A histidine on a helix of the tellurite resistance protein TerB, from Tenacibaculum, offers a binder both a ring to pack against and nitrogens for hydrogen bonding. It has a second histidine beside it, and the site continues across hydrophobic side chains bordered by charged ones. Our binder is a helical minibinder of 78 residues. All structures and effects described here come from a structure prediction model, and real binding may differ.

Target: MRDKWTLEELKAYLLIYAMNADKKLTQEEVEVIKRYVSPKTFIKVHNEFDNDKHHQRIEKINAAIKSLNLTKNEIQNLFYDVEEVFNADKDFSIVERNIAIGLKRILDF

Starting binder: MVEEIKRFLNEMYDMTQDEVIEAFERLIEKLPEEYKEEARRDLENIKELIKELGSLSQDQFLMQMSLAGVHIKNRLQQ

This is the structural model for those sequences.
Amino acid sequence: MRDKWTLEELKAYLLIYAMNADKKLTQEEVEVIKRYVSPKTFIKVHNEFDNDKHHQRIEKINAAIKSLNLTKNEIQNLFYDVEEVFNADKDFSIVERNIAIGLKRILDF
Amino acid sequence: MVEEIKRFLNEMYDMTQDEVIEAFERLIEKLPEEYKEEARRDLENIKELIKELGSLSQDQFLMQMSLAGVHIKNRLQQ
Repeated sequence: MRDKWTLEELKAYLLIYAMNADKKLTQEEVEVIKRYVSPKTFIKVHNEFDNDKHHQRIEKINAAIKSLNLTKNEIQNLFYDVEEVFNADKDFSIVERNIAIGLKRILDF
Repeated sequence: MVEEIKRFLNEMYDMTQDEVIEAFERLIEKLPEEYKEEARRDLENIKELIKELGSLSQDQFLMQMSLAGVHIKNRLQQ
């Protein structure tokens, strides 16, 4: 049972969260995420994500950021990495932008 | 009030989008006055997103409502 995420695990969870607009990741999205995190970490975190409800996912991200004691600058860098993944995919939907805005509000950065 | 928001977040998965909106509106009316405008803005933004796109899938809608609900819950706990 996981008590605490590493930064890599948080990044993987956040990438999966942000890309999951239709509930299932495409093969292309999976390959992109694997460039940023190890396959072992991806599988572990993806299984956890699949079992979480939407509000639980938001609360886990917030709790992990607090647990890792991330500064505002570190949170900004984390979201920069997520946005780089979206820019590489070329299609950054308005729904995904609104999800990112809402999450940034909860995290207060 | 926090417990009512938690109940909303757990129950919305069994509701239609219209039912969720109506439940959130009822929750807003119970909020302390200083939080009502913030919650109304969040709901209005979701409605505007639906209007702009024509529709949201149930998952997309529930993701948006989860953000609004968690945000207000966190504000009350500060």

The binder meets the target mainly through helix 4, with help from helices 1 and 3. Each design makes one swap in the reference, meaning the best binder so far, which at first is the starting sequence.

Swapping leucine 53 to lysine, in binder helix 3, has a neutral influence on predicted binding. The leucine packs against the target's Ile94, and the lysine keeps that contact while also reaching Val95. Its long hydrocarbon stem can probably stand in for leucine here. The reference is unchanged.

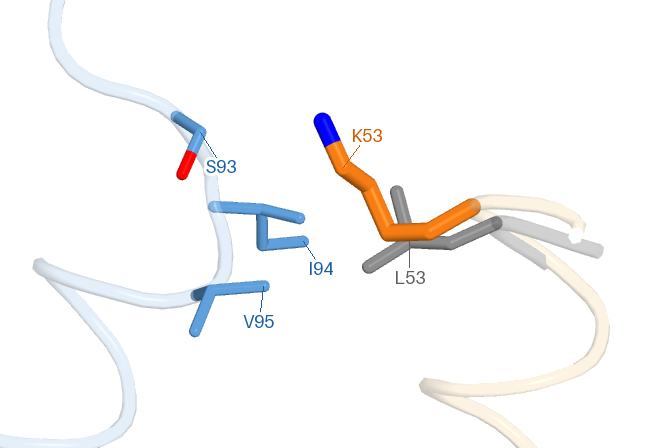
Leucine 53 to lysine near target Ile94 and Val95, with the old side chain in gray, the new one in orange and target residues in blue. Each close-up shows one of several predicted models, with close polar atoms joined by dashes; the description keeps to bonds found in a majority of the models.

The binder is modified by changing histidine 71 to lysine in helix 4, and its predicted affinity falls. The histidine hydrogen-bonds to target Arg105 and packs against both it and Ile106, whereas lysine keeps only Ile106. The salt bridge from binder Asp42 to Arg105 also disappears. A positive charge is plausibly a poor neighbor for this arginine.

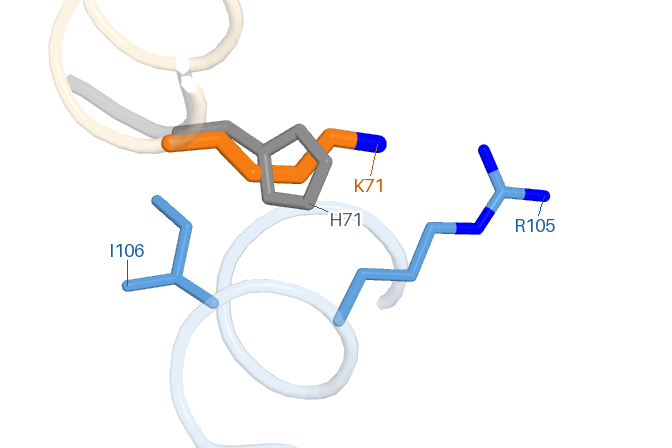
Histidine 71 to lysine, with target Arg105 and Ile106.

After the swap of tyrosine 13 to glutamate in helix 1, the binder is predicted to hold the target far more tightly than the reference does. Tyrosine packs on target Lys53 and His55, hydrogen-bonding to His55 and the nearby backbone. Glutamate leaves His55, packs on Lys53 and His54, and hydrogen-bonds to the side chain and backbone of His54. Elsewhere, binder Asn10 gains a hydrogen bond to Lys53, Asp59 a salt bridge to target Arg57, and Gln60 a hydrogen bond to the backbone of target Ala21, while Ser66 loses its bond to the His55 backbone. A carboxylate likely suits this basic patch and lets the surrounding interface settle. This design becomes the reference, and Glu13 is carried forward.

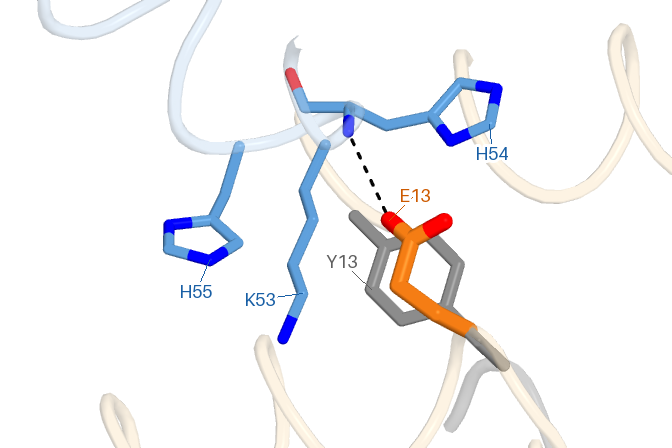
Tyrosine 13 to glutamate, with target Lys53, His54 and His55.

For histidine 71 to tyrosine, the predicted binding outlook is neutral. The helix 4 histidine's hydrogen bond to target Arg105 is lost, but tyrosine still packs on that arginine and adds Ile106. Taken with the lysine result, this suggests that an uncharged ring against Arg105 matters more than the hydrogen bond. His71 stays.

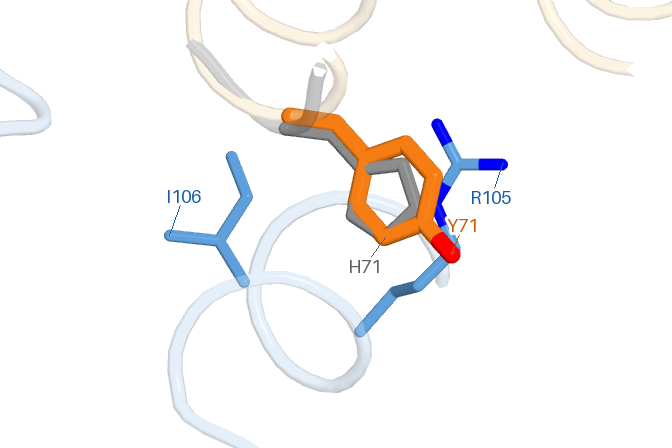
Histidine 71 to tyrosine, with target Arg105 and Ile106.

With leucine 9 changed to tyrosine in helix 1, the binder is predicted to underperform the reference by a wide margin. Both side chains pack against target His55, so the contacts do not explain the drop. The larger ring may be hard to accommodate, but that is a guess.

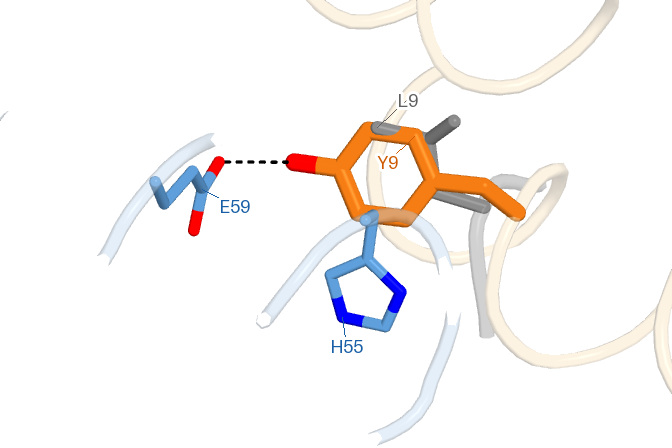
Leucine 9 to tyrosine, with target His55 and Glu59.

Swapping leucine 62 to threonine in helix 4 strongly disfavors predicted binding. Either residue packs on target His54, yet with threonine the binder's Asn10, Asp59 and Gln60 lose their links to Lys53, Arg57 and Ala21, respectively. Threonine is smaller, more polar and less comfortable in a helix, so it may give poorer support to this whole region.

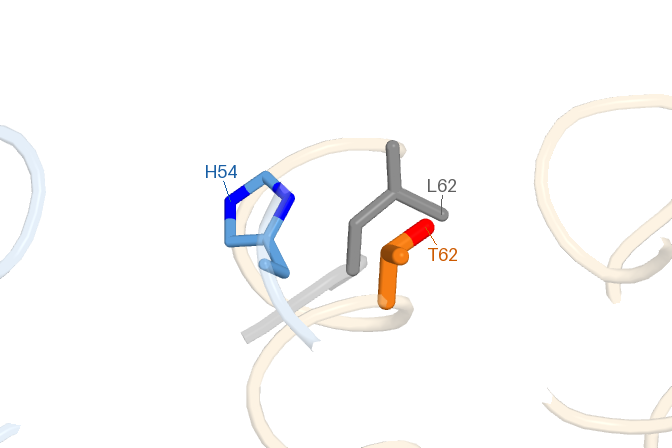
Leucine 62 to threonine, with target His54.

When leucine 67 goes to methionine, predicted affinity falls. This helix 4 leucine sits in a hydrophobic pocket formed by the target's Ile58, Ile99, Gly102, Leu103 and Ile106. Methionine keeps all of these but Leu103. It is also hydrophobic, but its flexible, unbranched chain seems to fill the space less well.

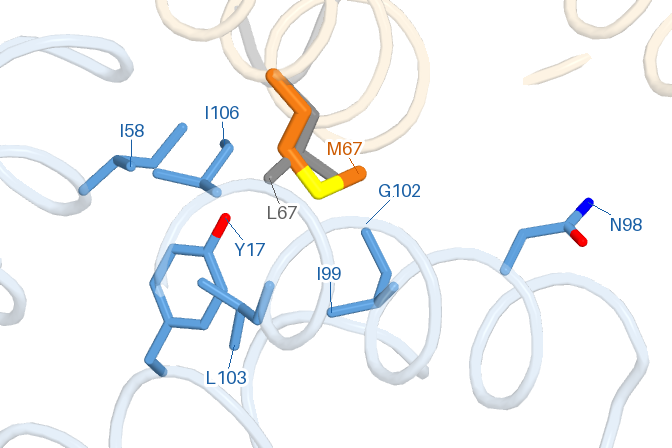
Leucine 67 to methionine, with target Ile58, Ile99, Gly102, Leu103 and Ile106.

After glutamate 13 is changed to asparagine, the modelled binder holds on far more loosely than the reference. Where glutamate hydrogen-bonds to target His54 from helix 1, asparagine only grazes His54 and Lys53, and the salt bridge from binder Asp59 to Arg57 goes too. Polarity alone appears insufficient, although this swap shortens the side chain and removes its charge at once, so we cannot separate those effects.

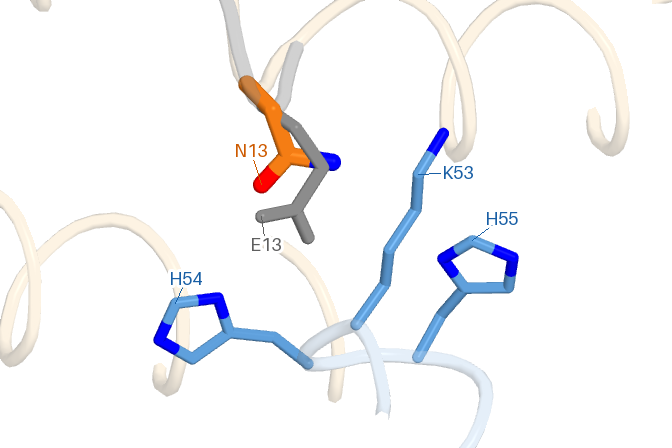
Glutamate 13 to asparagine, with target Lys53, His54 and His55.

For leucine 67 to lysine, the predicted outlook is strongly negative. Lysine loses leucine's contact with target Leu103, keeps the rest of the pocket and hydrogen-bonds to the backbone of Asn98. Binder Val70 also leaves Ile106, and Asp59 loses its salt bridge. The new bond probably cannot repay the cost of placing a charge among hydrophobic side chains.

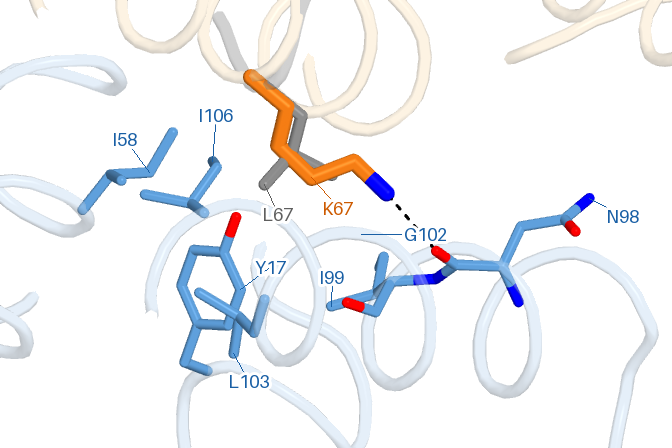
Leucine 67 to lysine, with target Ile58, Asn98, Ile99, Leu103 and Ile106.

With leucine 67 changed to phenylalanine, the binder is expected to underperform the reference. The ring retains target Leu103 and reaches Tyr17 but gives up Ile106, while binder Glu38 gains a salt bridge to Arg105. New contacts need not mean a better design, and the flat, bulky ring may simply be the wrong shape for this pocket.

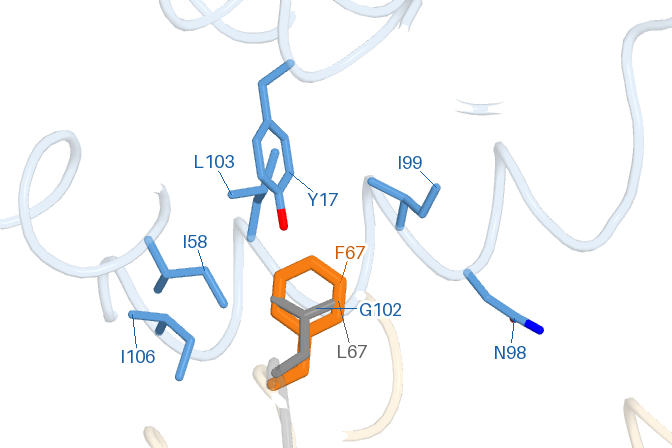
Leucine 67 to phenylalanine, with target Tyr17, Ile58, Ile99, Leu103 and Ile106.

Swapping glutamine 60 to asparagine in helix 4 has little influence on predicted binding. The shorter amide still packs on target Val95 but no longer hydrogen-bonds to the Ala21 backbone. That bond therefore seems dispensable by itself, and the reference keeps Gln60.

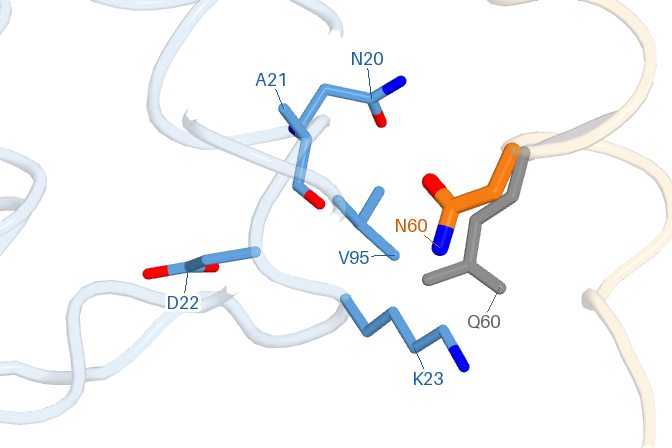
Glutamine 60 to asparagine, with target Ala21 and Val95.

The binder is modified by changing aspartate 59 to arginine in helix 4, and its predicted affinity holds steady. Aspartate hydrogen-bonds to target Asn20 and His54 and forms a salt bridge with Arg57. Arginine instead packs on Asn20 and bonds to the backbone of Asn20 and Asp22. Since even a charge reversal is tolerated, the salt bridge appears replaceable. The swap is not kept.

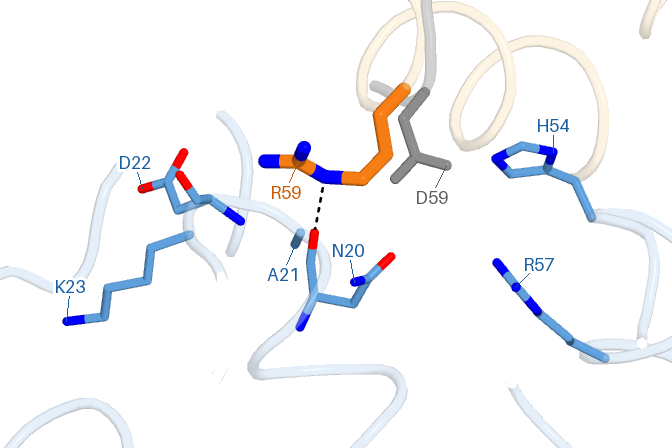
Aspartate 59 to arginine, with target Asn20, Asp22, His54 and Arg57.

After valine 70 is changed to tyrosine, the binder is predicted to hold on far more loosely than the reference. From helix 4, valine packs on target His55, Ile58 and Ile106. Tyrosine leaves His55, adds Glu59 and Asn62, and hydrogen-bonds to the latter. Other contacts shift as well, with binder Ser66 leaving His55 and Gln60 leaving Val95. The large ring probably disturbs how the helix lies against the target.

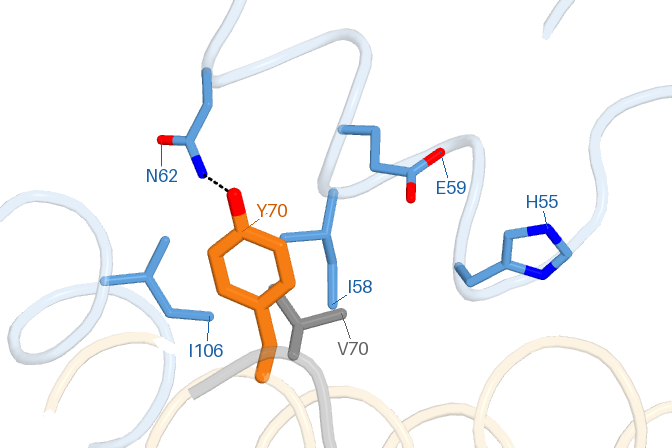
Valine 70 to tyrosine, with target His55, Ile58, Glu59, Asn62 and Ile106.

For leucine 67 to valine, the predicted outlook is negative. Valine touches only target Ile58 and Gly102, losing Ile99, Leu103 and Ile106, and binder Asp59 loses its salt bridge. The shorter side chain apparently leaves the pocket underfilled. Together, the swaps here suggest that leucine's size and shape matter along with its hydrophobicity.

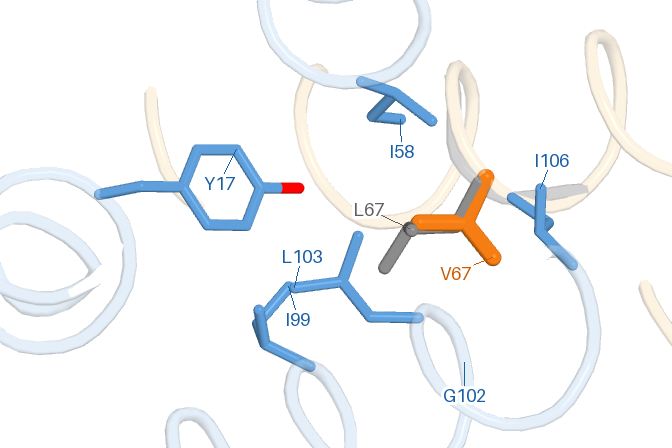
Leucine 67 to valine, with target Ile58, Ile99, Gly102, Leu103 and Ile106.

With methionine 63 changed to histidine in helix 4, the modelled binder underperforms the reference. Methionine packs against target Tyr17, Ala21, His54 and Ile99, while histidine keeps only His54 and Ile99. Its binder neighbors Asp59, Gln60 and Leu67 each lose a contact too. A rigid, polar ring likely follows this surface less well than a pliable hydrophobic chain.

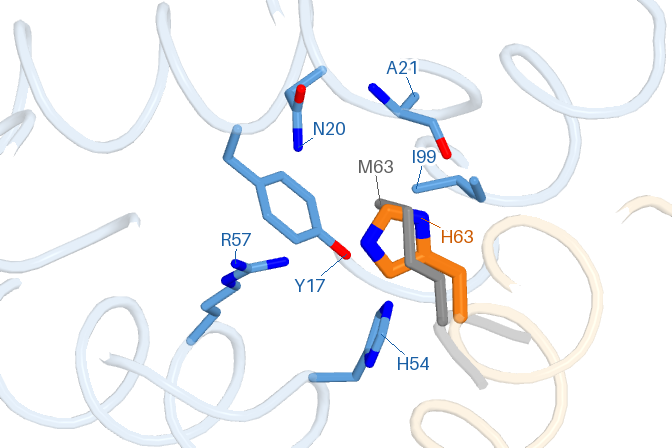
Methionine 63 to histidine, with target Tyr17, Ala21, His54 and Ile99.

Swapping glutamate 13 to lysine strongly disfavors predicted binding. Glutamate rests against target Lys53 and His54, but the lysine design yields no reliable placement, so its contacts cannot be described. Repulsion from Lys53 is a reasonable inference, and it agrees with glutamate's advantage over both tyrosine and asparagine.

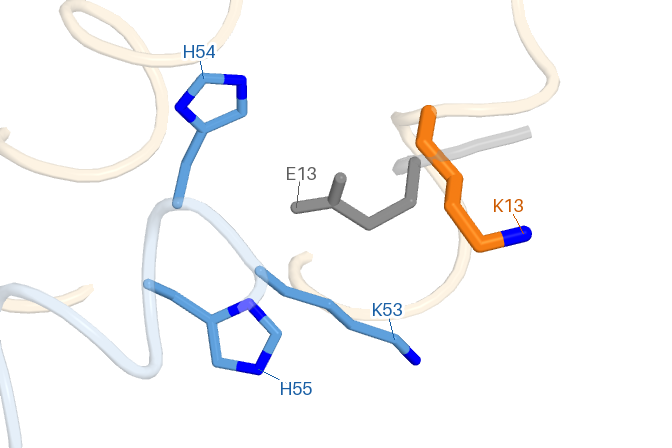
Glutamate 13 to lysine, with target Lys53, His54 and His55.

When aspartate 59 goes to asparagine, predicted affinity rises. Asparagine keeps the hydrogen bonds to target Asn20 and His54, gives up the salt bridge to Arg57, and adds a bond to the Asn20 backbone. Unlike a carboxylate, an amide can donate hydrogen bonds as well as accept them. Arginine also reaches that backbone but loses His54, so engaging both may be the advantage. This design becomes the reference.

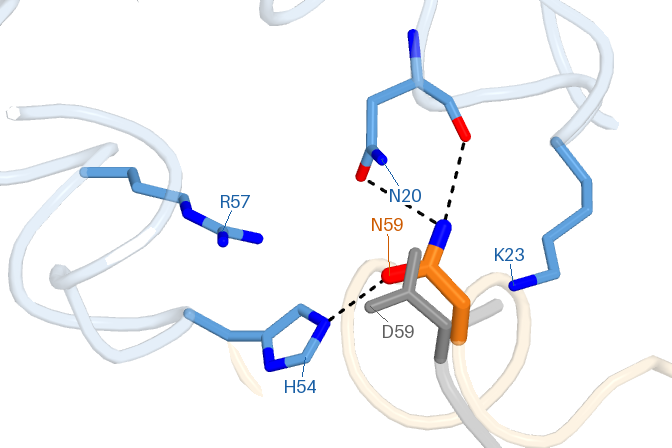
Aspartate 59 to asparagine, with target Asn20, His54 and Arg57.

The best design overall carries tyrosine 13 to glutamate and aspartate 59 to asparagine. It is predicted to bind far better than the start, with a confidently modelled interface.

Final binder: MVEEIKRFLNEMEDMTQDEVIEAFERLIEKLPEEYKEEARRDLENIKELIKELGSLSQNQFLMQMSLAGVHIKNRLQQ

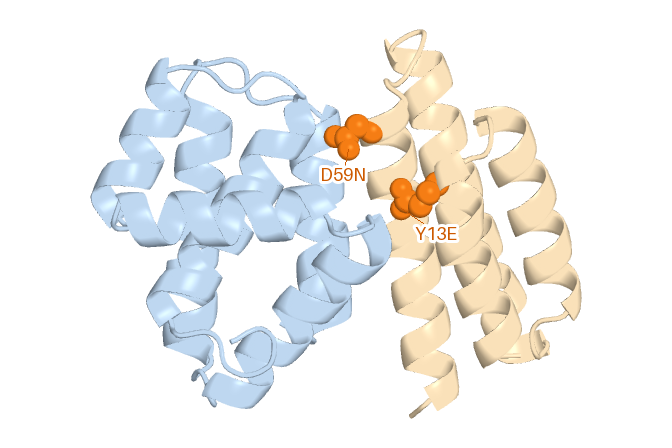
The whole final complex, with the target in pale blue, the binder in pale orange and the side chains that differ from the start as orange spheres.

For this target, the predictions favor a hydrophobic face on binder helix 4 together with polar groups placed around the target's His54. Leu67 fills the pocket between target Ile58, Ile99, Leu103 and Ile106, flanked by a flexible Met63 and a compact Val70, while binder Leu62 and Leu9 rest on His54 and His55. The preferred polar partners for His54 are glutamate at binder position 13, beside target Lys53, and asparagine at 59, which also engages target Asn20. At binder position 71, an uncharged ring, histidine or tyrosine, suits target Arg105. Binder positions 53 and 60 tolerate the swaps tried there.

The predictions argue against lysine at binder positions 13, 67 and 71, bulky tyrosine at 9 and 70, and smaller or more polar replacements such as asparagine at 13, threonine at 62 and histidine at 63. At position 67, even the other hydrophobic side chains tried are expected to bind less well than leucine.